Nanobody mutations against a bacterial carrier domain-containing protein

The target was a bacterial carrier domain-containing protein: MKNQDILNKVATSFSRVLEHNNFTLTESTTANDVDGWESITHMMIISDIEKSFNIKFKLMDLMNMDTVGDLIKAIDKELNAIHS

The starting nanobody, numbered sequentially along the chain, was: QVQLVESGGGLVQAGGSLRLSCAASGSTSRILIMGWYRQAPGKQRELVAAILIDGSTTYADSVKGRFTISRGNAKNTVYLQMNSLSVEDTAVYYCAAKPVMQGRLGPDDEFNLYWGQGTQVTVSS

Computed backbone of the complex, before any changes:
């Protein structure tokens, strides 16, 4: 799955959880760029992504995410693990 | 900004127990992770334990089964219960907090965290 395809699905998860679309996600996007993205909604977004991609993030990867780019890399890593 | 205040350090006999506390203040609604690092003299600072907002925890292998991290009722306070202490646990213990995806907090901070001032734990034999 290409990074843009991953990003598009991630944006859908953000919109579903945050209940608005007033953002543009890039690999450098941070929580300051997206209204309503706080610690509780973050974990809801993570849960929605896990369901949407049928993956489970490792705790250390969740702890090391600083940007949307890191989230995309972690999704890609987990997708490769289940398909290899 | 987030401010972190540690307490509970001190001197303890080997085999004993100690409980550390850390209270966060400031912009706490975005704190995703709180945890404890330690630094012994001449050593690099290392992760001891961390807890995510959903209650998930991780521990350094050297402390598994002996240390327990937990959250207080207000969720802006974390505790580290340290049991079966040994001389090798002697270090300055730092409270740390990671906000939801704020980007790099500084160019050279490999942990990318807010830090407390530290509290000394000394284990005597």
């Amino acid at each position: 799955m290409k990074n843009q395809d991953i990003l598009n699905k991630v944006a859908t998860s953000f919109s579903r959880v945050l209940e608005h679309n007033n953002f543009t996600l890039t690999e450098s996007t941070t929580a300051n760029d997206v209204d309503g993205w706080e610690s509780i909604t973050h974990m809801m977004i993570i849960s929605d992504i896990e369901k949407s991609f049928n993956i489970k993030f490792k705790l250390m990867d969740l702890m090391n995410m600083d940007t949307v780019g890191d989230l995309i890399k972690a999704i890609d890593k987990e997708l490769n693990a289940i398909h290899s | 900004q987030v401010q972190l205040v540690e307490s509970g350090g001190g001197l303890v006999q080997a085999g004993g127990s100690l409980r550390l506390s850390c209270a966060a203040s400031g912009s706490t609604s975005r704190i995703l992770i709180m945890g404890w690092y330690r630094q012994a003299p001449g050593k690099q600072r290392e992760l001891v334990a961390a807890i995510l907002i959903d209650g998930s925890t991780t521990y350094a292998d050297s402390v598994k089964g002996r240390f327990t991290i937990s959250r207080g009722n207000a969720k802006n306070t974390v505790y580290l219960q340290m049991n079966s202490l040994s001389v090798e646990d002697t270090a300055v213990y730092y409270c740390a907090a990671k906000p939801v995806m704020q980007g790099r907090l500084g160019p050279d901070d490999e942990f990318n965290l807010y830090w407390g001032q530290g509290t000394q734990v000394t284990v005597s034999s």

Every structure and outcome here came from computational prediction, and none was measured in an experiment.

Q102K left predicted binding about the same, and the starting design remained the baseline. Gln102, in CDR3, only grazed the target's Thr30, Ala31, Asn32 and Asp66, and lysine was similarly peripheral. Its positive charge formed no salt bridge with the nearby aspartate.

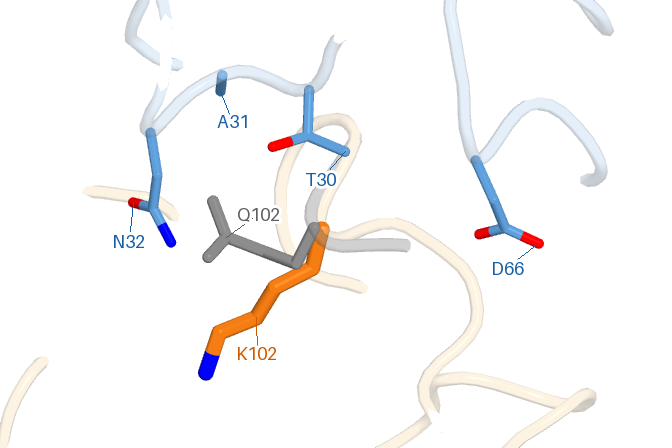
Q102K near target Thr30, Ala31, Asn32 and Asp66, with the old side chain gray, the new one orange and target residues blue. Throughout, dashed lines are the polar contacts of just the one model drawn; the text counts only contacts that most of the models share.

M101L+N112S ranked worse than the baseline. Leucine kept the backbone hydrogen bond to target Ala31 but, being shorter than methionine, no longer reached His42. Further along CDR3, serine gave up the hydrogen bond from Asn112 to target Asp66. Either loss could have contributed.

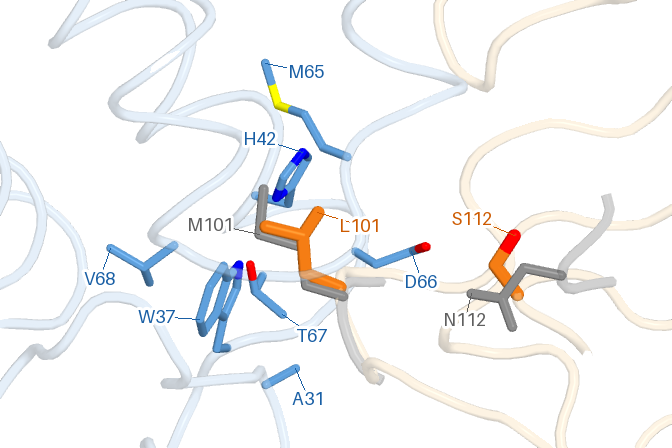
M101L+N112S among target Ala31, Trp37, His42, Met65 and Asp66.

V100A+R104Y was predicted to diminish binding. Val100 in CDR3 had nestled against target Ala31, Trp37, Glu38, Ser39 and His42, whereas alanine kept only His42. Arg104 had merely brushed target Asp66, and tyrosine found no lasting partner. The lost valine packing seemed the likelier cause, though the pair did not isolate it.

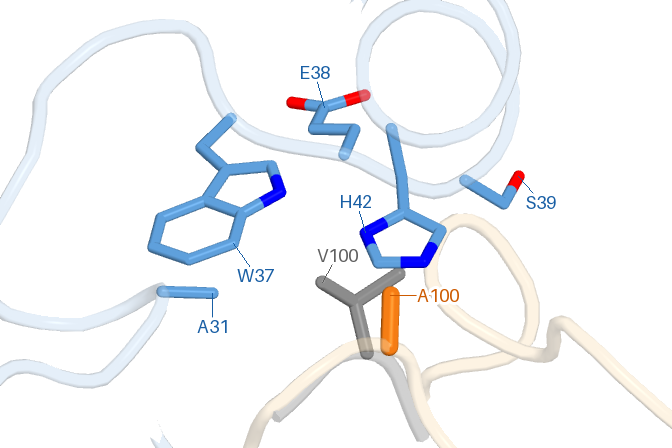
V100A beside target Ala31, Trp37, Glu38, Ser39 and His42.

I53L+G103N came out behind in the prediction. In CDR2, Leu53 kept the contacts with target Ser39 and Met43 and added Ile40. In CDR3, however, Asn103 lost the main-chain hydrogen bond to target Asp66, which may have depended on glycine's conformational freedom.

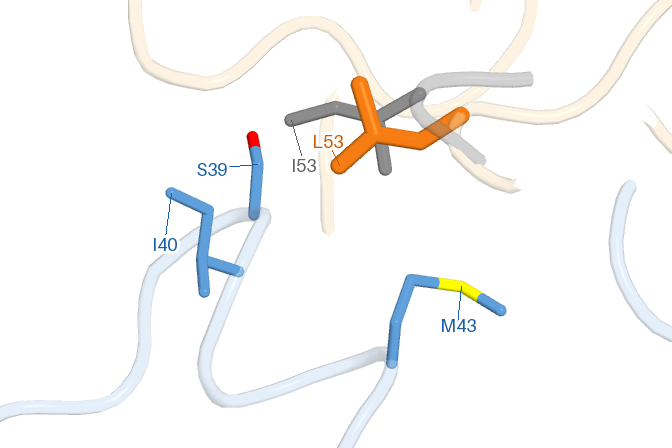
I53L against target Ser39, Ile40 and Met43.

N112R was predicted to boost binding and became the baseline. Asparagine's hydrogen bond to target Asp66 disappeared, and the arginine made no persistent contact in this model. Elsewhere, binder Lys98 gained a hydrogen bond to the backbone of target Met65, and binder Arg104 a salt bridge with target Asp70, so the benefit may have been indirect.

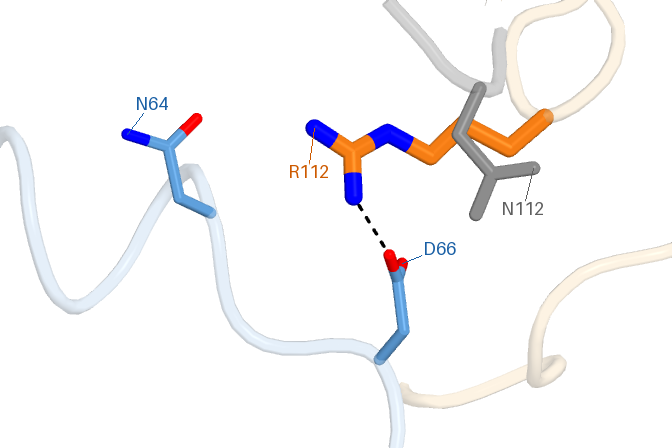
N112R near target Asn64 and Asp66.

L32I was a predicted loss against the new baseline. Leu32 in CDR1 lay against the target's helical Ser39, His42 and Met43, and isoleucine let go of Met43. Hydrogen bonds from the backbones of binder Ser29 and Ile31 to target Ser39 also went, despite some new packing elsewhere. Branching closer to the backbone may have displaced the loop.

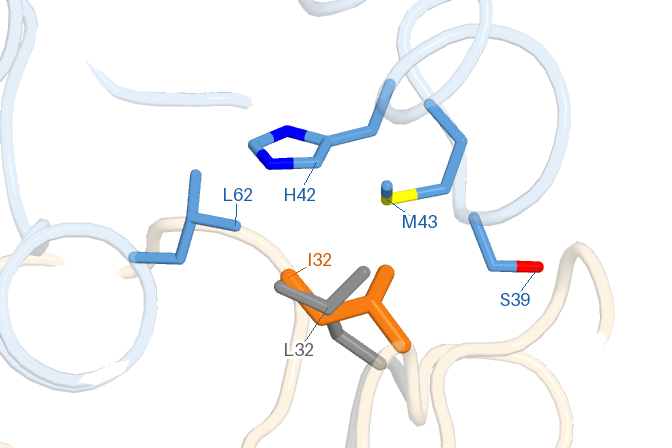
L32I with target Ser39, His42, Met43 and Leu62.

L52F+M101Y ranked far worse. In the baseline, Leu52 touched target Met43 and Leu59, while Met101 sat among target Trp37, His42 and the Met65 to Thr67 loop. The mutant could not be placed reliably on the target, so crowding by either new ring was only a guess.

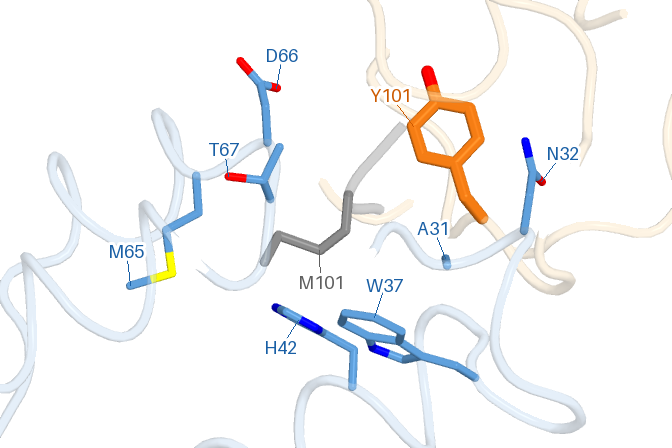
M101Y laid onto the baseline pose, among target Trp37, His42, Met65, Asp66 and Thr67.

T57S+T58W came out ahead in the prediction, and both CDR2 mutations were carried forward. Position 57 skimmed target Leu59 before and after. Thr58 had contacted target Leu59 and Met63, whereas tryptophan covered Met60 and Met63, and binder Leu52 now reached Met63 too. A broad indole suits flexible methionines, making Trp58 the plausible contributor, although it was not tested alone.

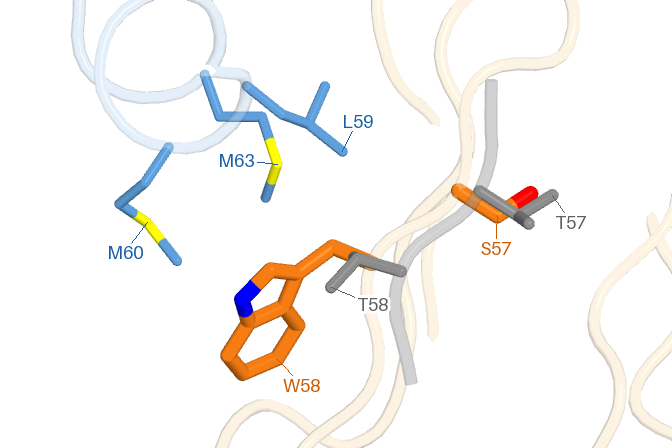
T57S+T58W beside target Leu59, Met60 and Met63.

D54W+G103L was predicted to be severely damaging. Trp54 added packing against target Ile40 and Met43, where aspartate had hardly engaged. Leu103 met target Thr30 but forfeited the backbone bond to Asp66, and neighbouring binder Gln102 lost a hydrogen bond to target Asn32. This again suggested that a side chain at 103 disturbed CDR3.

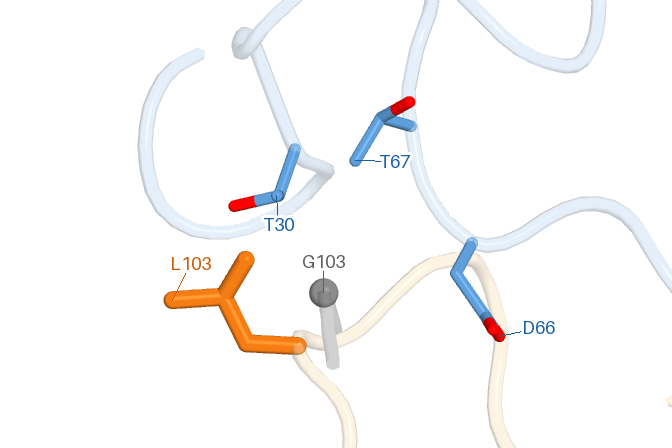
G103L near target Thr30, Asp66 and Thr67.

K98S produced a large predicted loss. Lys98 in CDR3 had donated hydrogen bonds to the backbones of target Met63 and Met65 and formed a salt bridge with Asp66. Short, neutral serine kept none of these. Binder Arg104 picked up a salt bridge to Asp66, but nearby charge was apparently no substitute for a well-placed ammonium group.

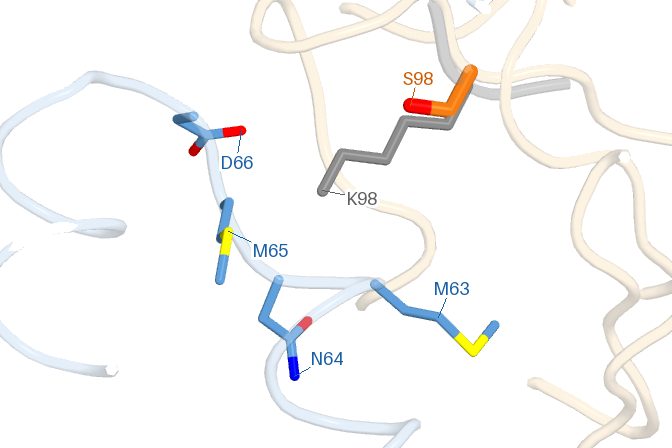
K98S facing target Met63, Asn64, Met65 and Asp66.

L52A+M101F ranked better and was adopted as the baseline. Ala52 surrendered leucine's packing against target Met43, Leu59, Leu62 and Met63. Phe101 retained all of methionine's contacts and extended to target Val68 and Leu71. Fuller occupation of that hydrophobic pocket probably outweighed the CDR2 losses, though the smaller residue at 52 may also have helped the nanobody settle.

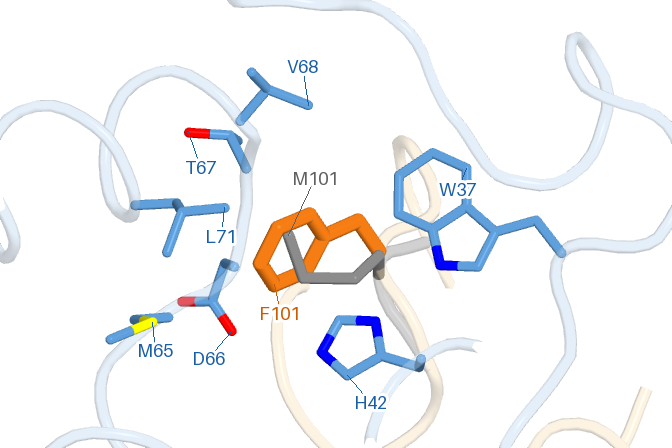
M101F among target Trp37, His42, Met65, Val68 and Leu71.

S57K made no appreciable difference to the prediction and was not kept. Lysine, like serine and threonine before it, only glanced off target Leu59, as expected for a position at the rim of the interface.

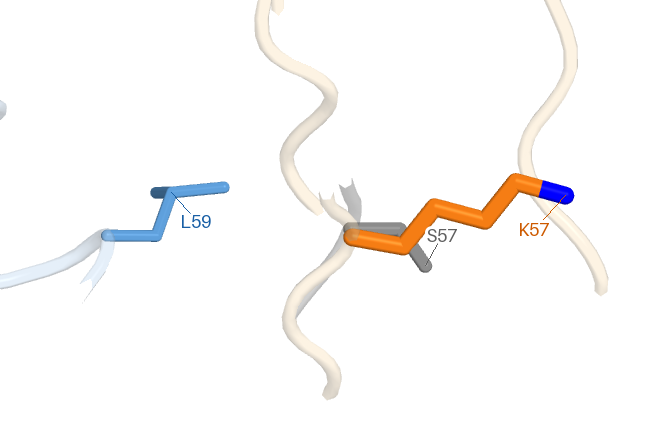
S57K beside target Leu59.

V100S+R112E was predicted to diminish binding sharply. No dependable arrangement of the complex emerged, leaving only the old contacts as clues. Val100 had rested against target Ala31, Glu38 and His42, and Arg112 by now formed a salt bridge with target Asp66. Serine would offer less nonpolar surface, and glutamate could repel that aspartate.

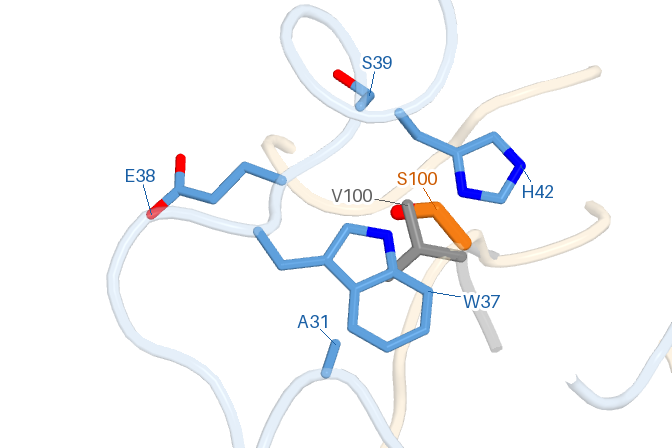
V100S laid onto the baseline pose, near target Ala31, Glu38 and His42.

D54F+K98V fell far behind in the prediction. Phe54 made closer contact with target Met43 than aspartate had. Val98 still touched target Met63 but could supply neither the hydrogen bonds to the target backbone nor the salt bridge to Asp66. Together with K98S, this pointed to lysine's charged tip as the important part.

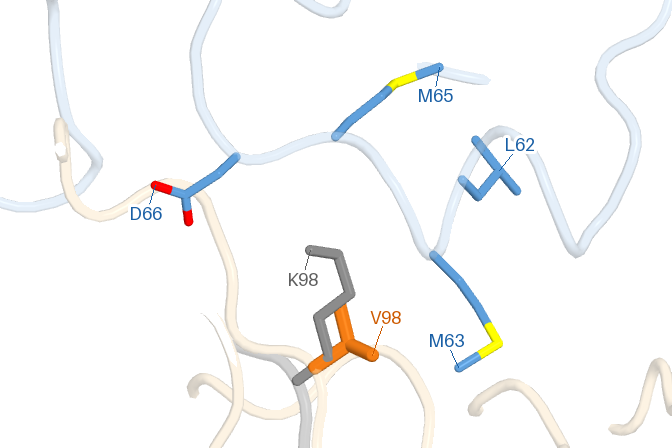
K98V with target Leu62, Met63, Met65 and Asp66.

L32F+I33F ranked much worse. Phe32 lost target Met43, as Ile32 had, while Phe33 added target Leu59 to the existing Leu62 and Met63 contacts. Binder Tyr37 and Leu113 both came away from target Met63. Adjacent rings in CDR1 may have been too bulky to let the surrounding surface close up.

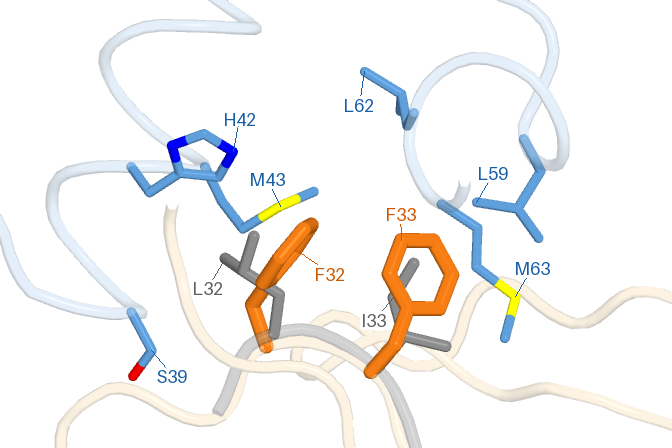
L32F+I33F against target Ser39, His42, Met43, Leu59, Leu62 and Met63.

F101Y was predicted to be tolerated, with no real gain, so Phe101 stayed. Tyrosine preserved the backbone bond to target Ala31 and every pocket contact except Leu71. That cast suspicion on Phe52 in the earlier L52F+M101Y mutant, although the backgrounds differed.

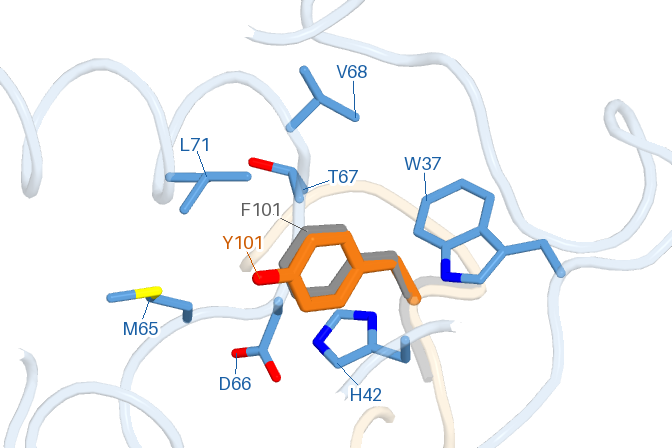
F101Y among target Trp37, His42, Met65, Val68 and Leu71.

A50W+V100Y brought a heavy predicted loss. Ala50 in CDR2 had been just within reach of target Leu59, and Val100 had fitted against target Ala31, Glu38 and His42. Either large aromatic might have obstructed docking, but the modelled complex was too uncertain for its contacts to say.

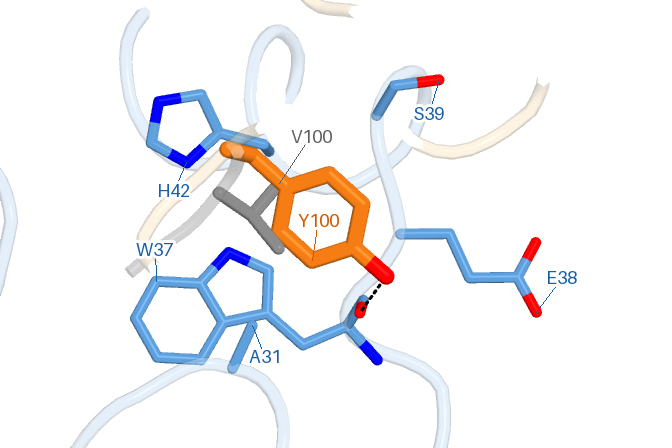
V100Y laid onto the baseline pose, beside target Ala31, Trp37, Glu38 and His42.

I33N+I53L was predicted to be strongly damaging. Polar Asn33 kept target Met63 but lost Leu62, and Leu53 kept target Ser39 and Met43 but lost Ile40. Target Met63 also lost its packing with binder Tyr37 and Leu113 and its hydrogen bond from Lys98. An amide probably suited this greasy patch poorly, though I53L, present in both this and an earlier losing pair, could have shared the blame.

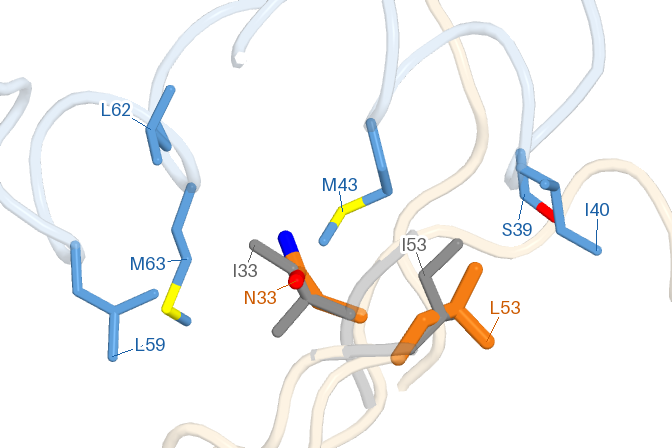
I33N+I53L with target Ser39, Ile40, Met43, Leu62 and Met63.

The best design carried L52A+T57S+T58W+M101F+N112R and ranked far better than the start, with a confidently predicted interface. Its sequence was: QVQLVESGGGLVQAGGSLRLSCAASGSTSRILIMGWYRQAPGKQRELVAAIAIDGSSWYADSVKGRFTISRGNAKNTVYLQMNSLSVEDTAVYYCAAKPVFQGRLGPDDEFRLYWGQGTQVTVSS

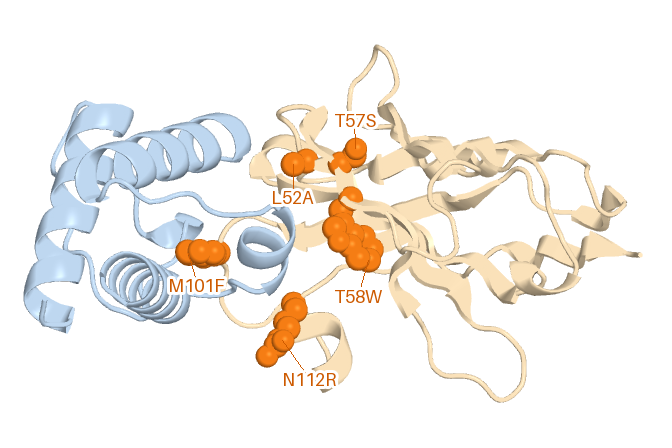
The final complex, with the target pale blue, the binder pale orange and side chains that differ from the start as orange spheres.

The predictions favored a binder anchored through CDR3. That meant an aromatic ring at 101 in the target pocket lined by Trp37, His42, Val68 and Leu71, a compact valine at 100, and lysine at 98 to engage the target backbone and Asp66. Arginine at 112 suited the same acidic site, and glycine appeared preferable at 103. In the other loops, binder Leu32 and Ile53 covered the target helix around Met43, while Ile33 and Trp58, supported by Tyr37, Leu47 and Leu113, covered the hydrophobic target patch from Leu59 to Met63. Alanine sufficed at 52, and positions 57 and 102 accepted lysine without benefit.

The predictions argued most directly against replacing binder Lys98 or Leu32. On the weaker evidence of paired mutations, they also disfavored shrinking or enlarging Val100, adding a side chain at 103, putting an acid at 112 or a polar group at 33, and introducing aromatic bulk at 33, 50, 52 or 54.